Designing a minibinder for ribosomal protein uL24

The target is large ribosomal subunit protein uL24 from the Parcubacteria group.

Target sequence: MKIKKGDNVLVIAGKDRGRKGKVLQALPKEQRVVVEGMNMRKRHTKPRRQGQKGQIVEKPAAFAISNVKLICEKCGKAVRVGYRVEEENKYRICKKCGAQV

Starting binder sequence: GEELDAEERRALAYERAFNRLQAAVYWMGEVVEDDNPDDDDEFYRLRRRANAAFRRLEEIGPDPEYERELREVRRSFVRHTRRFRELVARRAA

In silico complex, binder last:
């Protein structure tokens, strides 16, 4: 998958468009990501005991990987991801500067 | 349960389709910017995806909240398509 946990990304579609954040989780089977501070949803926690009221917490929800663009740490730009194959190894590369990302 | 009523389901469906459209058109622009023949098939896939999203939005019906943004995305879609055709034609000549 072109986006991995720990990447910095730019959101390019949806209500968070133009914002940047760190990928907290990648979901390869779903082609979705969870990004810190993005797609925030309010959730009611389940009460720990009967009669207790649950809490409202905000958590980032997963969204489509096509809505994000990798930020290359080398050139500092939001970039398309390419791949380089050397022997049996496959590396992500920044399509702008060619650096391994 | 009854977490979402019909109006809420419609609004979410519209939002999802619009986000797909916006993303597809954004990436069409990136392909045009890069002007790399290896990406030509990606442009066609993105255009098909955008067209499917346009059709989905028409099925759901207009949403006033998205009227301006939809107009802007449609203009970008047309512009990217025209520019892509020009680039492909120049490479073939």
């Amino acid at each position: 998958m072109k986006i991995k946990k720990g990447d910095n990304v730019l959101v390019i579609a949806g209500k968070d468009r133009g914002r940047k954040g760190k990928v907290l989780q990648a979901l390869p089977k779903e082609q979705r990501v969870v990004v810190e501070g993005m797609n925030m949803r309010k959730r009611h926690t389940k009460p720990r005991r009967q009669g207790q009221k649950g809490q409202i917490v905000e958590k980032p929800a997963a969204f489509a990987i096509s809505n994000v663009k990798l930020i290359c740490e080398k050139c500092g730009k939001a970039v398309r991801v390419g791949y380089r194959v050397e022997e049996e190894n496959k590396y992500r590369i920044c399509k702008k500067c060619g650096a391994q990302v | 349960g009854e977490e979402l009523d019909a109006e809420e389901r419609r609004a979410l469906a519209y939002e999802r389709a619009f986000n797909r459209l916006q993303a597809a058109v954004y990436w069409m622009g990136e392909v045009v910017e890069d002007d790399n023949p290896d990406d030509d098939d990606e442009f066609y896939r993105l255009r098909r995806r955008a067209n499917a999203a346009f059709r989905r939005l028409e099925e759901i019906g207009p949403d006033p909240e998205y009227e301006r943004e939809l107009r802007e995305v449609r203009r970008s879609f047309v512009r990217h398509t025209r520019r892509f055709r020009e680039l492909v034609a120049r490479r073939a000549a």

Every structure and every verdict on binding here comes from computation, not measurement.

1. The first substitution is V31→A, in binder helix 1, where the valine grazes target R80. How does the variant compare in predicted affinity with our baseline, the starting design? Prediction: It falls short. Alanine still grazes R80, so the contacts do not explain the loss.

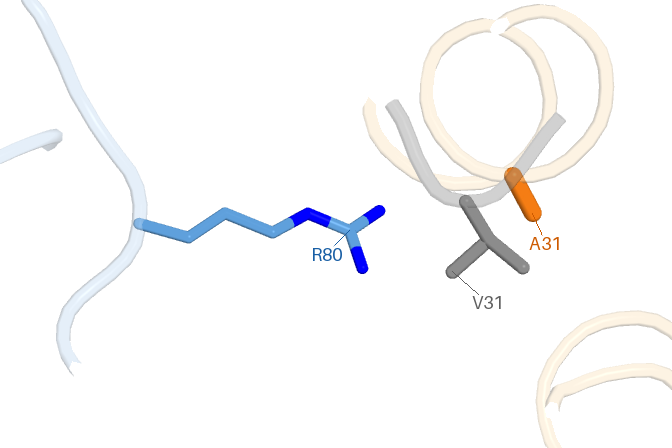
V31→A beside target R80, with the old side chain in gray, the new one in orange and the target in blue. Here and below, any dashes link polar atoms that lie close in one sampled model; the text goes by what most predictions agree on, which may be fewer bonds.

2. Binder R45, in helix 2, has no lasting contact with the target. What happens to modelled binding with R45→M? Prediction: It improves, and this becomes the baseline. Methionine makes no lasting contact either, but binder E42 gains a salt bridge to target R80. Removing a positive charge one helical turn away may free E42 to pair with the target.

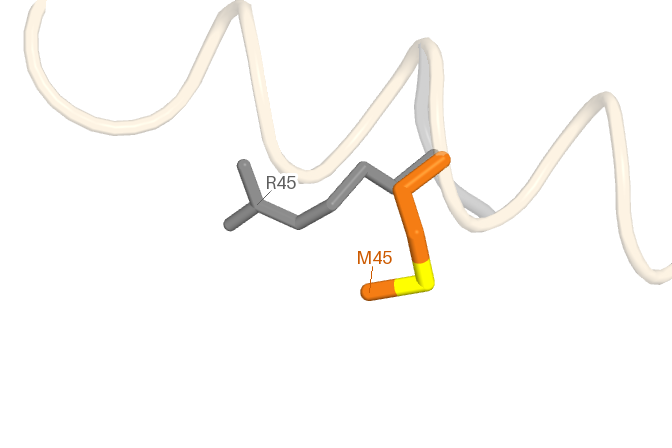
R45→M, with no target residue near enough to draw.

3. Binder Y26, in helix 1, rests against target I12 and K69 and hydrogen-bonds to K69, while binder E42 pairs with target R80. Should we expect better or worse binding from Y26→L with E42→L? Prediction: Far worse, so the baseline stays. No reliable bound arrangement emerges. Leucine can supply neither the hydrogen bond nor the salt bridge, and either loss could be responsible.

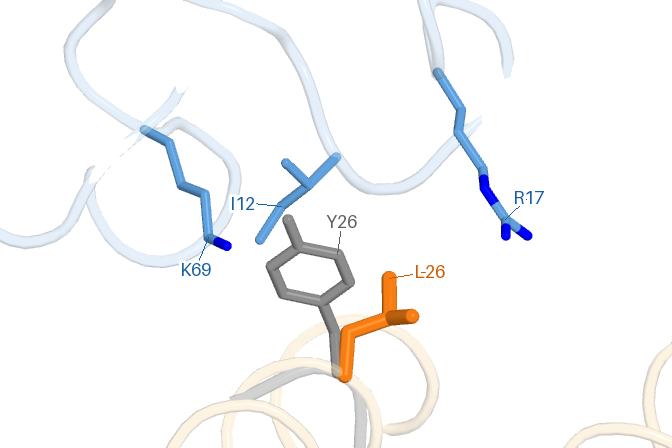
Y26→L with target I12, R17 and K69.

4. This step combines N19→Q with Y26→N. Binder N19, in helix 1, brushes target A13, G14 and N67, and the tyrosine lies against target I12 and K69. Is the variant predicted to bind more tightly? Prediction: No, much less tightly. Its placement on the target is uncertain. Asparagine is probably too small and polar to replace the ring, though the change at 19 may contribute.

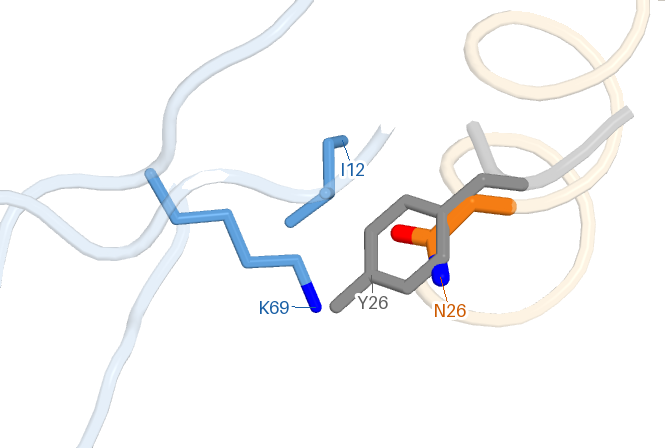
Y26→N with target I12 and K69.

5. Binder Q22, in helix 1, touches target A13 and hydrogen-bonds to the backbone of target G14. In helix 2, binder D39 forms salt bridges with target R80 and K95, and binder E42 with R80. How do Q22→D, D39→S and E42→K together compare with the baseline? Prediction: They fall far short. The binder has no convincing position. Losing two acids and adding a lysine plausibly spoils the match to this basic patch, but the effect of Q22→D cannot be separated out.

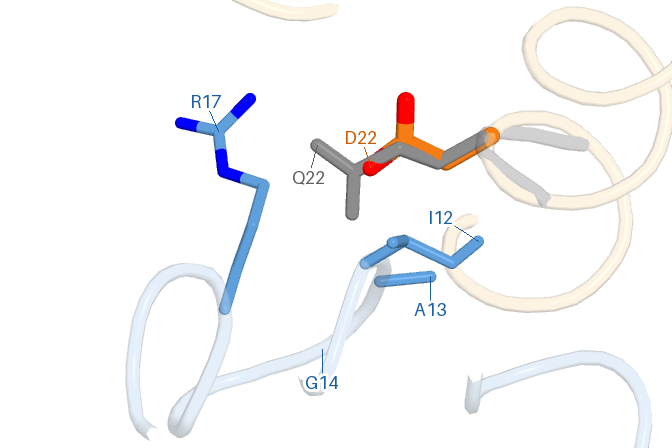
Q22→D, laid onto the earlier design's pose, with target I12, A13, G14 and R17.

6. Now take Q22→N alone, shortening the side chain that meets target A13 and G14. What happens to computed binding? Prediction: It gets much weaker. Asparagine still touches A13 but loses the hydrogen bond to the G14 backbone. The amide apparently needs glutamine's extra methylene to reach its partner.

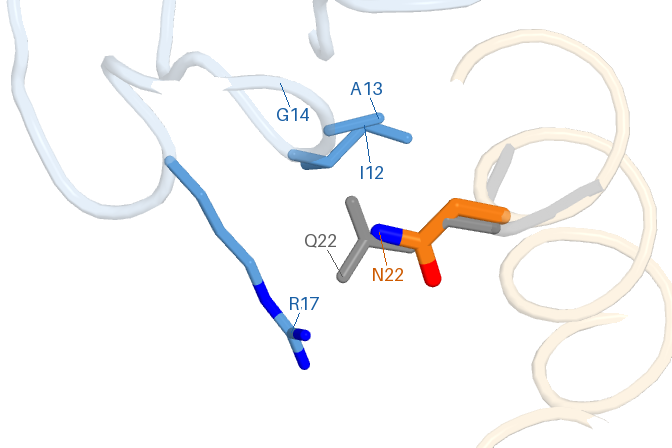
Q22→N with target I12, A13, G14 and R17.

7. Binder A23, in helix 1, sits against target S66. Would you expect A23→E to bind better or worse? Prediction: Worse; binding drops sharply. No dependable model of the complex results. A likely reason is that a long, charged side chain cannot fit where a methyl group meets the target.

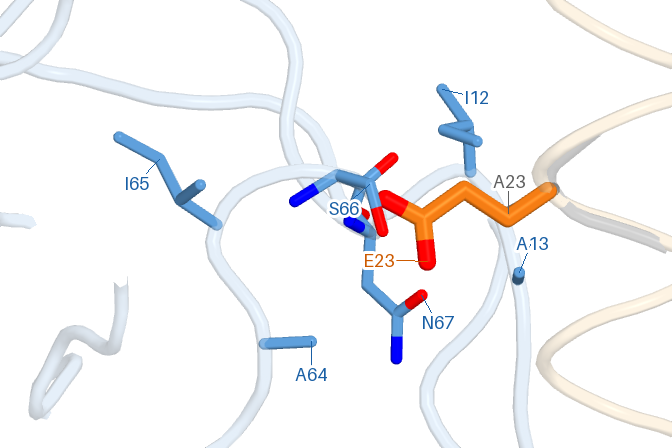
A23→E, laid onto the earlier design's pose, with target residues including I12, A13, S66 and N67.

8. Consider R20→T in binder helix 1, A52→R in helix 2 and D63→L in a loop. None of the old residues holds a contact with the target. Does the variant bind more tightly in the model? Prediction: Yes, more tightly, and all three join the baseline. The new residues hold no contacts either, so the gain has no evident cause at the interface, and no single substitution can take credit.

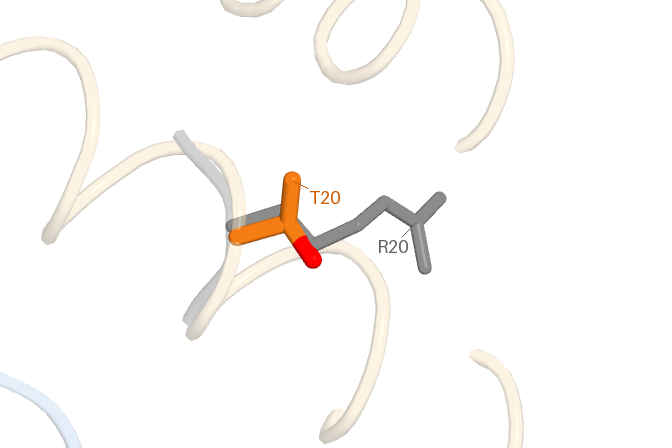
R20→T, with no target residue close enough to show.

9. In helix 1, binder W27 lies against target I12 and K69 and hydrogen-bonds to the backbone of target S66. Binder E30 pairs with K69 and leans on target R80, the partner of binder E42. How does a variant with W27→S, E30→D and E42→R compare in predicted affinity? Prediction: It falls far below the baseline. It cannot be placed with confidence. The lost ring, the shorter acid and a positive charge facing R80 could each contribute.

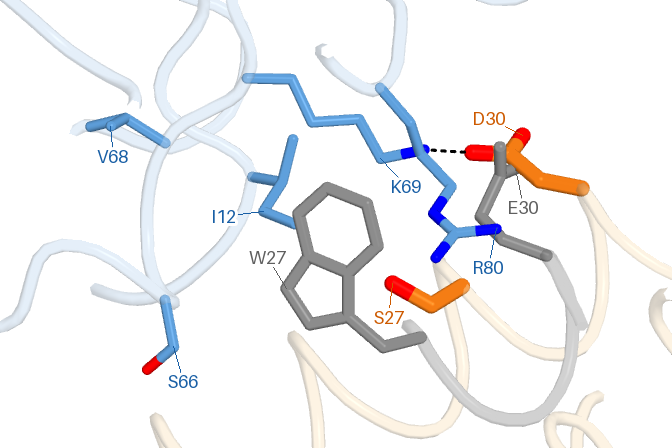
W27→S and E30→D with target I12, S66, V68, K69 and R80.

10. Binder A23 touches target S66, binder E30 meets target K69 and R80, and binder E42 pairs with R80. What happens to modelled binding with A23→V, E30→D and E42→D? Prediction: It weakens greatly. V23 touches target S66 and N67, D30 forms salt bridges with K69 and R80, and D42 only grazes R80. Binder W27 also gains contact with R80, and binder D34 pairs with target K96. Added contacts need not mean a better fit: crowding at 23 or the shorter acids may outweigh them.

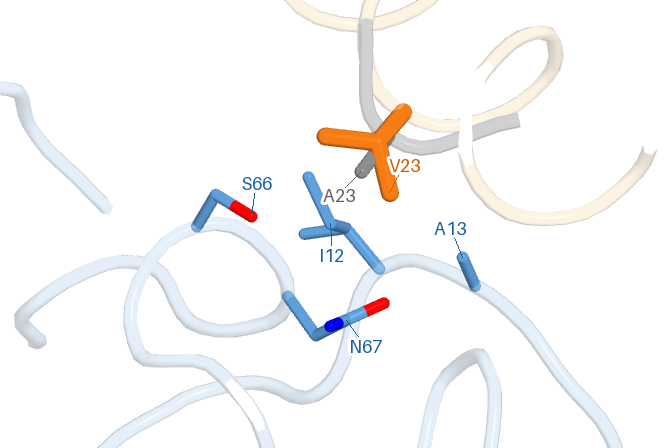
A23→V with target I12, A13, S66 and N67.

11. E30→M and V31→I replace the acid paired with target K69 and the valine that brushes target R80. Is binding expected to be better or worse? Prediction: Much worse. Methionine touches K69 without a salt bridge, and isoleucine still only brushes R80. Binder A23 loses contact with target S66, although binder E15 pairs with target R41 and binder W27 reaches R80. The lost charge is a plausible cause, but this step does not isolate it.

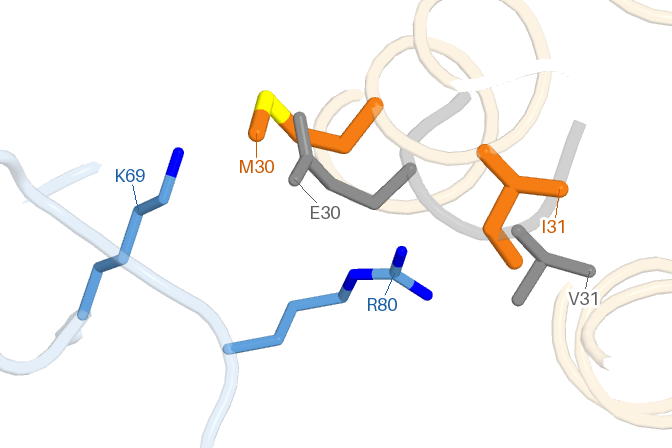
E30→M and V31→I with target K69 and R80.

12. Y26→K changes only the tyrosine that contacts target I12 and K69. Is this variant predicted to bind more tightly than the baseline? Prediction: No, far less tightly. Its bound position is unresolved. Lysine may repel K69, but the leucine and asparagine variants also fare badly, which points to a shared cause: loss of the ring and its hydroxyl.

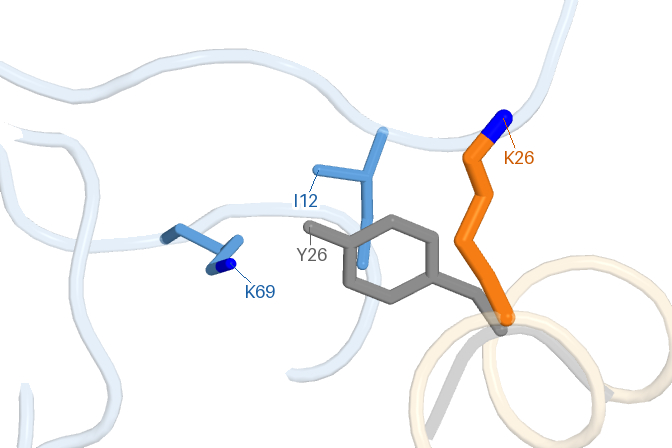
Y26→K with target I12 and K69.

13. In helix 1, binder V31 grazes target R80, and binder D34 rests against it in a salt bridge. Binder E69, in helix 3, pairs with target R17. How do V31→S, D34→H and E69→D together compare in computed affinity? Prediction: They match the baseline closely and are not carried forward. S31 still grazes R80, while H34 and D69 keep no stable contact. Either the lost salt bridges matter little, or a new one between binder E15 and target R41 may compensate.

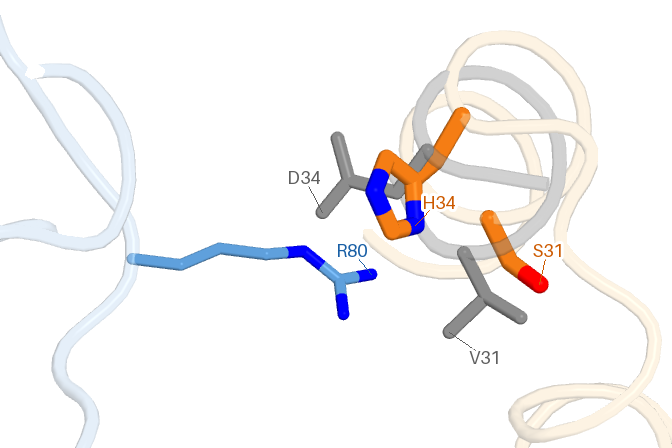
D34→H and V31→S with target R80.

14. W27→Y exchanges one aromatic for another where the binder meets target I12, K69 and the S66 backbone. What happens to predicted binding? Prediction: It becomes far weaker. Tyrosine touches target I12, K69 and R80, but hydrogen-bonds to the backbone of target V68 instead. Binder A23 loses its contact with S66, while binder E15 pairs with target R41. Tryptophan's shape and ring NH may be what seats the helix against S66.

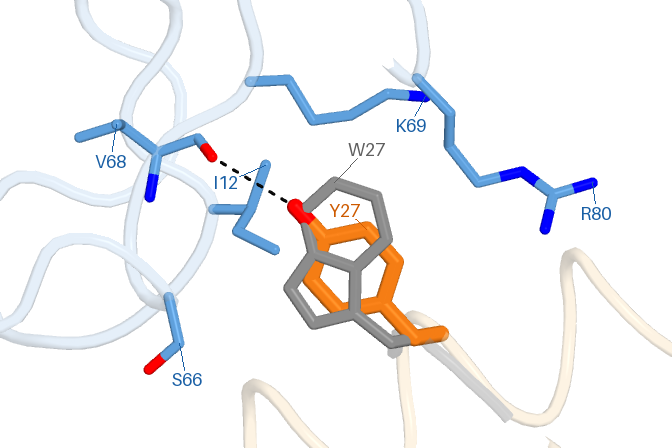
W27→Y with target I12, S66, V68, K69 and R80.

15. Neither binder R16, in helix 1, nor binder L87, in helix 3, touches the target consistently. Should we expect R16→E with L87→A to bind better or worse? Prediction: Better, and both enter the baseline. Neither new residue makes a lasting contact, but binder E15 gains a salt bridge to target R41. A more negative helix may suit this basic surface. That bridge also appears in poorer variants, however, and the two substitutions are not tested separately.

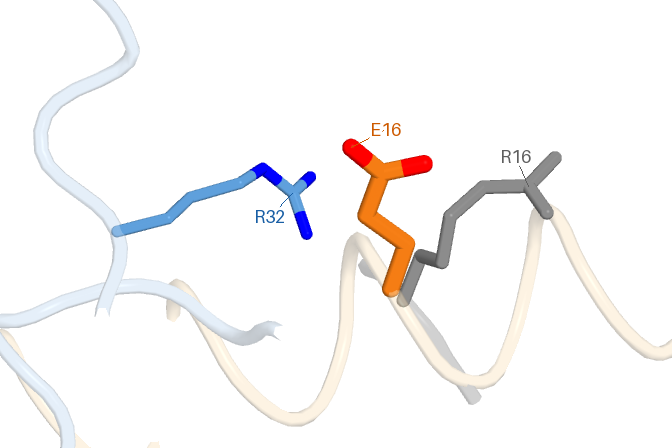
R16→E with target R32.

16. N19→S shrinks the binder residue that lightly touches target A13, G14 and N67. Does the variant bind more tightly in the model? Prediction: No, much less tightly. Serine keeps the same light contacts and binder W27 gains one with target R80, which leaves the large loss unexplained.

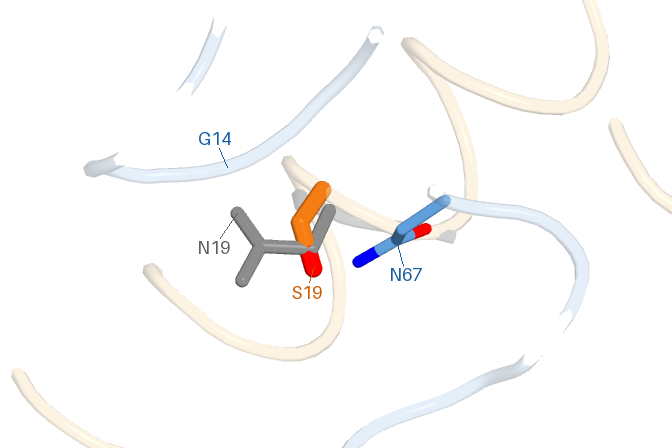
N19→S with target G14 and N67.

The best design is the baseline from step 15, predicted to bind far better than the start. It carries R16→E, R20→T, R45→M, A52→R, D63→L and L87→A.

Final sequence: GEELDAEERRALAYEEAFNTLQAAVYWMGEVVEDDNPDDDDEFYMLRRRANRAFRRLEEIGPLPEYERELREVRRSFVRHTRRFREAVARRAA

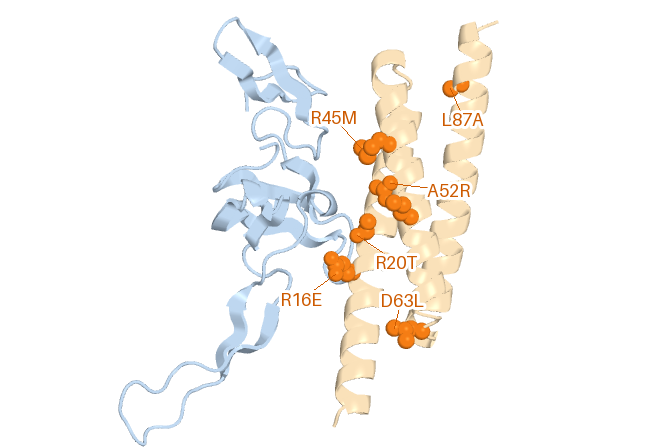
The whole final complex, with the target in pale blue, the binder in pale orange and side chains that differ from the start as orange spheres.

What, then, does this target want? The predictions favor a binder helix with glutamine at 22 to reach the target's G14 backbone, a small alanine at 23 against target S66, and tyrosine at 26 and tryptophan at 27 to cover target I12 and K69 while making hydrogen bonds. They also favor keeping binder N19 and V31, light as their contacts are.

Around this core they favor acids facing the target's basic residues: binder E30 with target K69, binder D39 with target R80 and K95, binder E42 with R80, and perhaps binder E15 with target R41. Binder D34 appears more negotiable.

The predictions argue against shortening binder residues 19 or 22, adding bulk or charge at 23, or replacing either aromatic. Variants that alter binder E30, D39 or E42 also fare badly, though always alongside other substitutions. Every predicted gain comes from positions without lasting target contact, in steps that remove a binder arginine and leave the core intact.